Nanobody binding to a DUF2442 domain

A tryptophan near the target's N-terminus offered a broad aromatic face, with isoleucine and phenylalanine side chains sharing the site. The target was a DUF2442 domain-containing protein from Saprospiraceae, possibly one domain of it, and the binder was a 119-residue nanobody. All structures and binding effects here were calculated, and only experiments could confirm them.

Target: MELIWLIKVEYVEDYKLKLFFNDNTIGIVDLRASFHGPIFEPLKEIEYFRKFKLNSWTVEWPNGADFSPEFLHSLAVQNKVELVNK

Starting nanobody: QVKLQESGGGLVQPGGSLRLSCASSVPISSFDAMGWYRQAPGKQRELVAGITREGVKPYADSVKGRFTISRDDAKNTVFLQMNSLTTEDTAVYYCNAIEYVYDKMYDYWGQGTQVTVSS

Backbone model:
Amino acid sequence: MELIWLIKVEYVEDYKLKLFFNDNTIGIVDLRASFHGPIFEPLKEIEYFRKFKLNSWTVEWPNGADFSPEFLHSLAVQNKVELVNK
Amino acid sequence: QVKLQESGGGLVQPGGSLRLSCASSVPISSFDAMGWYRQAPGKQRELVAGITREGVKPYADSVKGRFTISRDDAKNTVFLQMNSLTTEDTAVYYCNAIEYVYDKMYDYWGQGTQVTVSS
């Protein structure tokens, strides 16, 4: 069982982050559609969204909102496949 | 050429402590992340502890509270302090370093050091 963890994150634009994982996966993910529930409401404000930082495993915002590394990894892989297929 | 050299492994009784060291031939400030992995016979290699350039330190649940990763940039060395060892900690421990140059990942591995916890 190999753990996936986020080692580097860069802001791209809007609600998009470029994510660098420990398994040679890189992807640009659009998180706009993933803001489900009250803890994510502040992230809809772009200036708050841009306050992300790496925590021990993934990206986190000042109010404690985060996404699991596995979820982010699946988005990074999914977006890469979708771009190639278009 | 990047080289990583582990040391500090050995035989220890349950409840004991060991400190692993990983010396790098290049400045460790150049890496995006470093870490310790371990592999027991017949098992997949697993992350034990990591440290990013920003100093963020993930730990596997099984070692949290018992192991501490640290780095000394002046000595080009990363350490793993292992306390309260149990037989489940027996494995070969590998030092790892990762750097991304543009969108290309380069990862580097040491040869490993054996840790054996046995009474």

Numbering runs sequentially along each chain, without an antibody scheme. Substitutions always refer to the binder. Each candidate was built from and compared with the baseline, the best design up to that point.

1. V56G removed a CDR2 side chain that lay against target N55 and S56. The substitution was predicted to be helpful and entered the baseline. Glycine only grazed those residues, but binder E54 now met target L54, and binder K57 made a backbone hydrogen bond to target S56. Glycine's small size and flexibility probably let the loop settle closer.

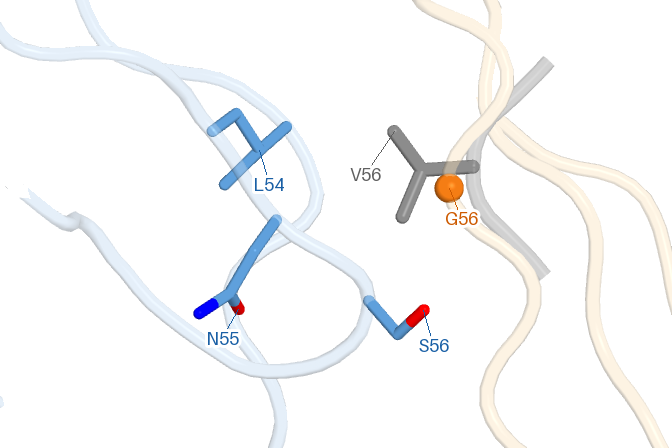
V56G beside target L54, N55 and S56, with the old side chain gray, the new one orange and target residues blue. Dashes in these pictures mark polar contacts in a single prediction; the description keeps to bonds found in a majority of the models.

2. G56D/P58S/Y102H changed that glycine, a proline resting on target W5, S56 and W57, and a CDR3 tyrosine brushing target F20. This was a far poorer predicted binder. The aspartate met target N55 and S56, the serine kept both tryptophans, and the histidine had no steady partner. Binder L47, E54 and M105 each lost a contact. Polar replacements in CDR2 may have unsettled the fit, though no single cause was isolated.

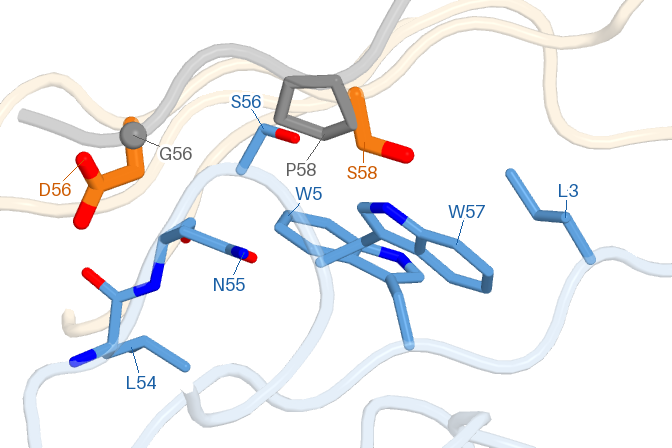
P58S and G56D near target W5, N55, S56 and W57.

3. T52I replaced a CDR2 threonine that touched target W5. It was predicted to be harmless, with no gain, and was not kept. Isoleucine reached target I7 and L54 instead, while binder E54 lost target L54, suggesting an even trade.

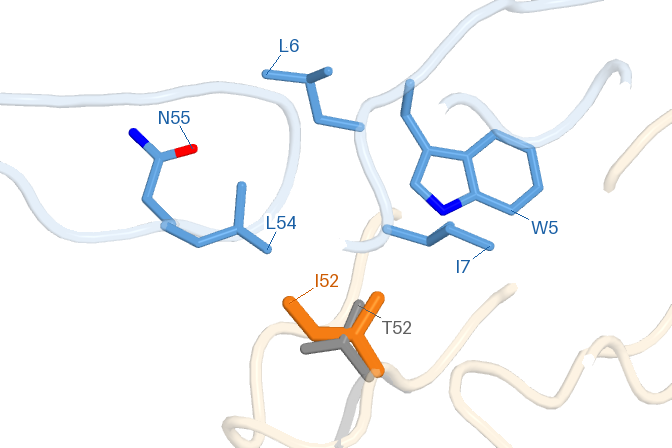
T52I near target W5, I7 and L54.

4. D107N removed the charge from a CDR3 residue with no steady target contact. Predicted binding was about the same, and the baseline stayed. Asparagine also found no partner, so this position probably contributed little.

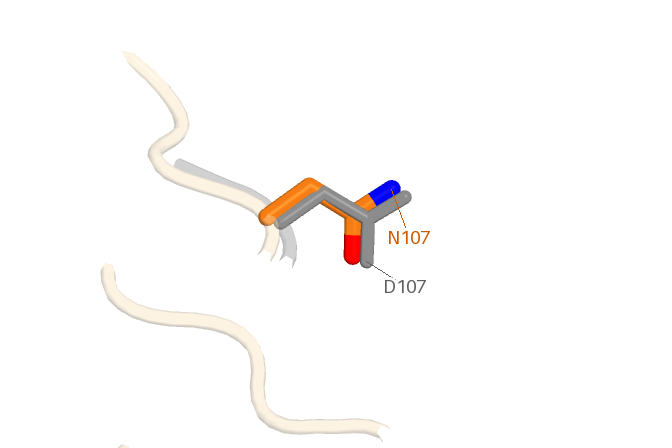
D107N, with no target residue near enough to draw.

5. T52L returned to the threonine against target W5. The predicted effect was neutral, and threonine remained. Leucine touched target W5, I7 and L54, so extra hydrophobic contact here did not translate into an advantage.

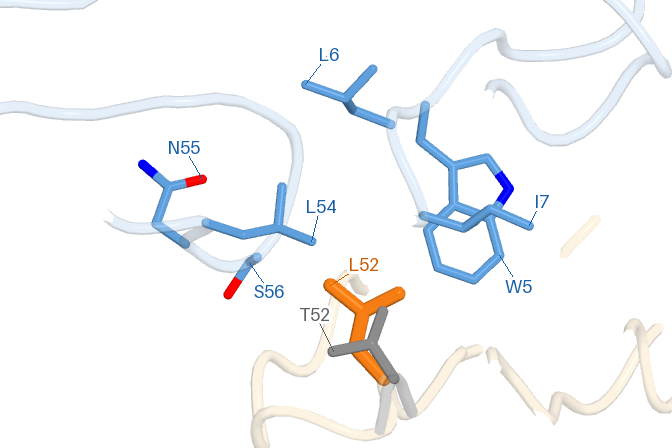
T52L near target W5, I7 and L54.

6. A33M/P58L/I98V altered the CDR1 alanine on target W5 and I7, the proline on target W5, S56 and W57, and a CDR3 isoleucine on target I7 and N22. Together they were predicted to be very harmful. The nanobody could not be placed reliably, leaving no contacts to explain the loss.

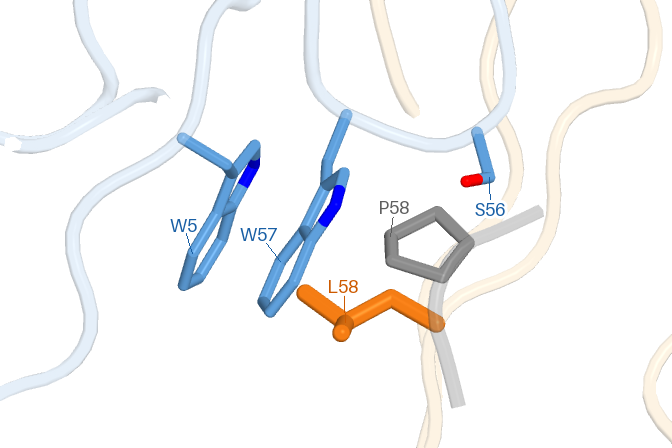
P58L beside target W5, S56 and W57.

7. A33R changed only the alanine against target W5 and I7. The candidate was a much poorer predicted binder, with an uncertain position on the target. A charged group was probably ill suited to this hydrophobic patch, where it would have to give up contact with water.

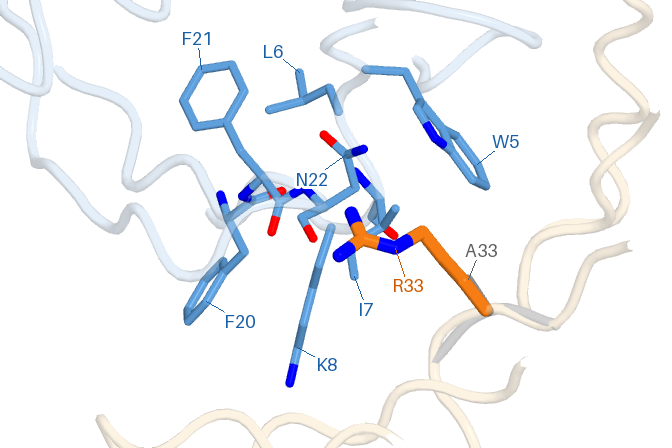
A33R, overlaid on the baseline's pose, near target W5, I7 and K8.

8. A33I/P58V/D103F replaced the same alanine, the proline on target W5, S56 and W57, and a CDR3 aspartate that formed a salt bridge with target K18 and touched target I26. Predicted binding was far poorer, and no dependable arrangement emerged. Two branched side chains and the loss of a charge pair were all possible causes.

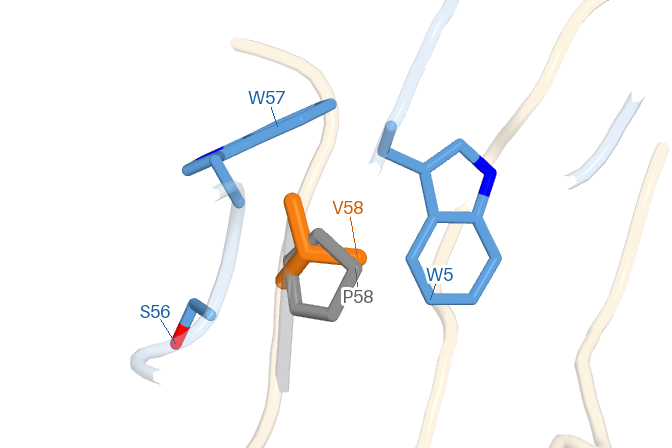
P58V, overlaid on the baseline's pose, beside target W5, S56 and W57.

9. D32S/G50H/Y100R changed an aspartate now only skimming target I7 and K8, a glycine skimming target W5, and a CDR3 tyrosine. That tyrosine lay on target I7, F20 and I26 and hydrogen-bonded to the backbone of target F21. The combination was predicted to be severely harmful, and its binding geometry was unresolved. Putting arginine among hydrophobic residues was a plausible cause, but it was not tested alone.

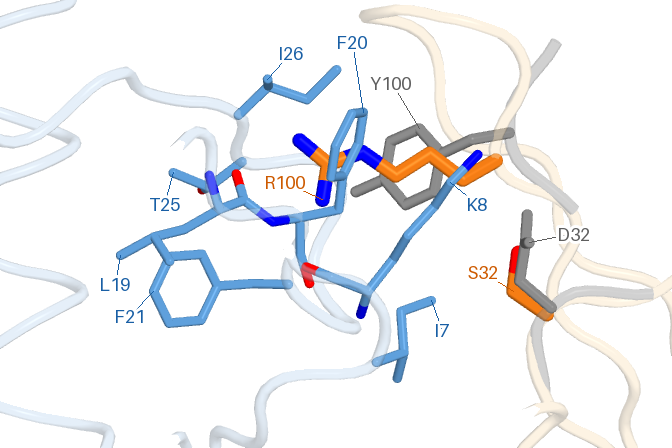
Y100R and D32S, overlaid on the baseline's pose, near target I7, K8, F20 and I26.

10. K57H/Y59F/D103V replaced the lysine whose backbone bonded to target S56, a CDR2 tyrosine grazing target W57, and the aspartate paired with target K18. The result was a poorer predicted binder. Histidine only brushed target S56, phenylalanine still grazed target W57, and valine met target I26 and L83. The hydrogen bond, the salt bridge and binder E54's contact with target L54 all disappeared, and any of these losses may have mattered.

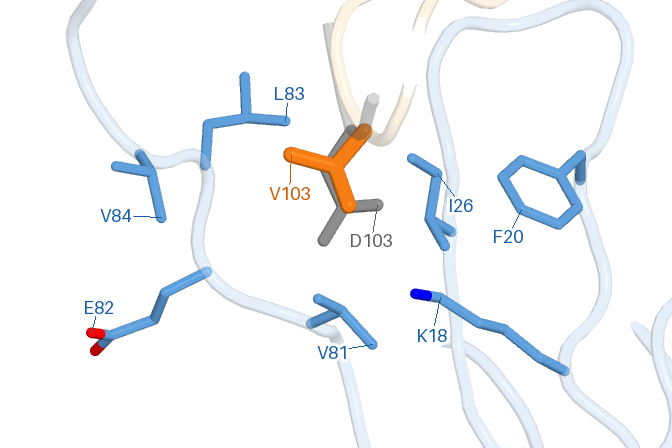
D103V near target K18, I26 and L83.

11. K57F/Y59M/I98V changed the same lysine and tyrosine, along with the isoleucine on target I7 and N22. This set was predicted to be harmful. The backbone bond to target S56 survived, and methionine stayed at the edge of target W57. Valine kept target I7 but lost N22, and binder Y100 also left target I7. Looser CDR3 packing may have contributed.

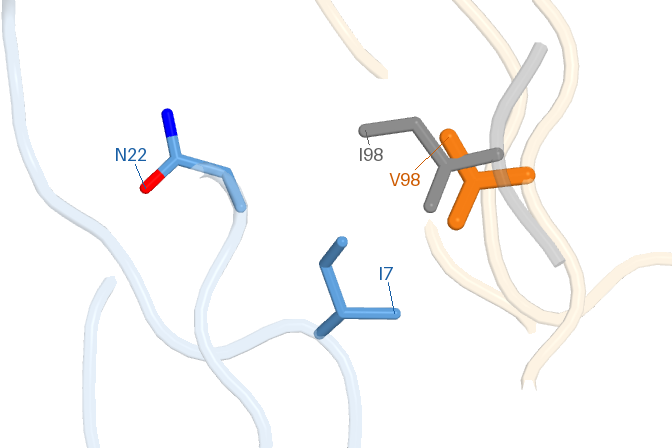
I98V beside target I7 and N22.

12. Y100F removed the hydroxyl from the tyrosine that covered target I7, F20 and I26 and bonded to the F21 backbone. The candidate was a better predicted binder and became the baseline. The ring kept all three hydrophobic partners. The hydrogen bond vanished, however, and binder I98, D103 and M105 lost target N22, I26 and D23, respectively. The contacts did not explain the gain; perhaps burying the hydroxyl had cost more than its bond repaid.

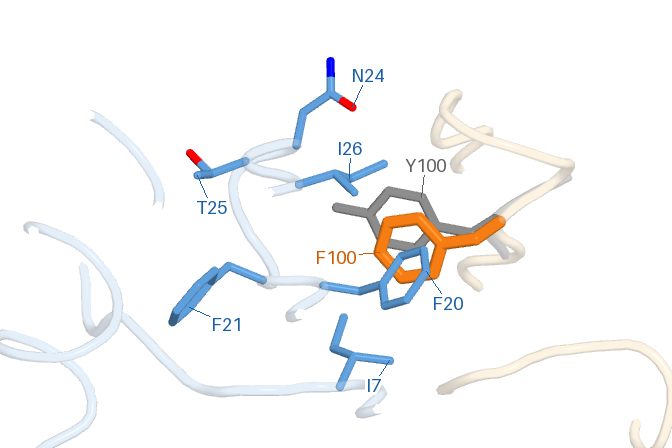
Y100F near target I7, F20, F21 and I26.

13. G56S/Y59E/D103P altered the glycine near target N55 and S56, the tyrosine near target W57, and the aspartate paired with target K18. Great harm was predicted, and the complex had no trustworthy orientation. Restricted loop flexibility, a charge beside tryptophan or the missing salt bridge could each have played a part.

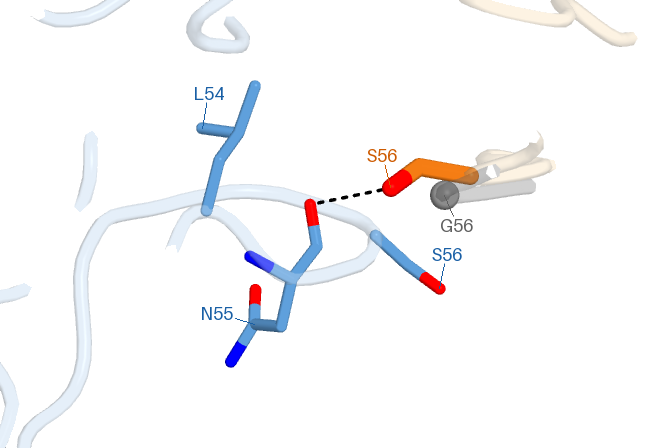
G56S beside target L54, N55 and S56.

14. A33F put an aromatic ring in place of the alanine on target W5 and I7. It was predicted to be harmless but no better, so the baseline stood. Phenylalanine kept both partners, while binder T52 lost target W5. The patch apparently had room for a ring, so size alone was unlikely to explain the arginine result.

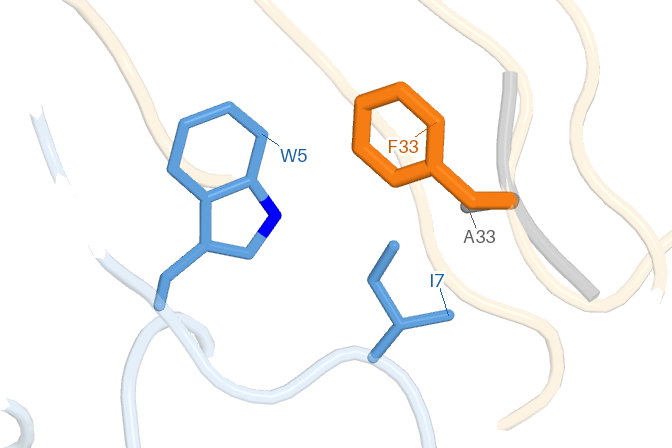
A33F beside target W5 and I7.

15. P58V changed only the proline on target W5, S56 and W57. The candidate was a far poorer predicted binder. Valine held both tryptophans but lost target S56, and binder E54 left target L54, although binder D103 gained target V81. In this background, proline's rigid ring may have helped position CDR2.

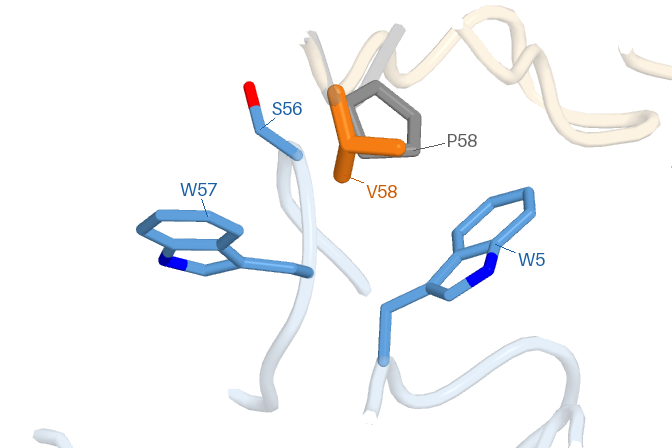
P58V beside target W5, S56 and W57.

16. A33F/P58V/Y59W replaced the alanine on target W5 and I7, that same proline, and the tyrosine grazing target W57. The combination was predicted to be helpful and was adopted. Binder F33 lay on target W5 and I7, V58 met both target tryptophans, and W59 now rested against target W57, while T52 lost target W5. Since A33F alone had been neutral and P58V very harmful, the larger ring at 59 may have compensated. Y59W was never tried alone, so the gain belonged to the set.

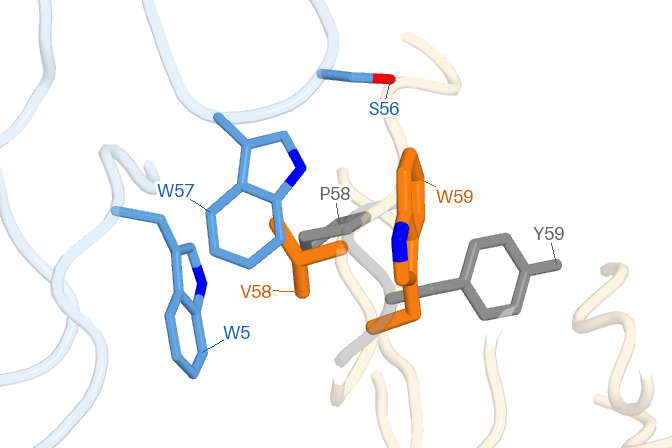
P58V and Y59W beside target W5, S56 and W57.

Candidate 16 was the best overall. It carried A33F/V56G/P58V/Y59W/Y100F and was a far better predicted binder than the start, with a confidently modelled interface.

Final nanobody: QVKLQESGGGLVQPGGSLRLSCASSVPISSFDFMGWYRQAPGKQRELVAGITREGGKVWADSVKGRFTISRDDAKNTVFLQMNSLTTEDTAVYYCNAIEFVYDKMYDYWGQGTQVTVSS

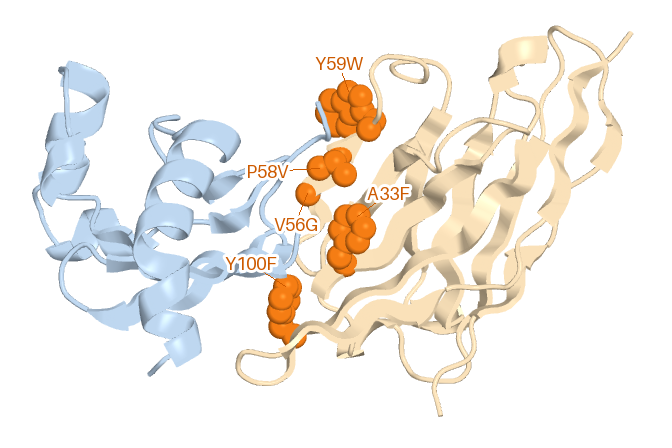
The final complex, with the target pale blue, the binder pale orange and side chains differing from the start as orange spheres.

For this target, the predictions favored hydrophobic cover over two patches. Around target W5, I7 and W57, binder position 33 accepted alanine or phenylalanine, alongside framework L47. Position 58 favored proline, with valine succeeding only in company with F33 and W59. Over target I7, F20 and I26, position 100 favored phenylalanine over tyrosine, with binder I98 also covering target I7.

At the edges, the predictions favored glycine at binder position 56, which accompanied a backbone bond from binder K57 to target S56. The best design also kept binder D103 paired with target K18 and binder M105 against target N24. Every candidate that replaced D103 fared worse, though always with other substitutions present. Larger hydrophobic residues at binder position 52 and removal of the charge at 107 offered no predicted benefit. The clearest changes to avoid were arginine at 33 and valine at 58 on its own, with weaker evidence against placing charges elsewhere on the hydrophobic patches.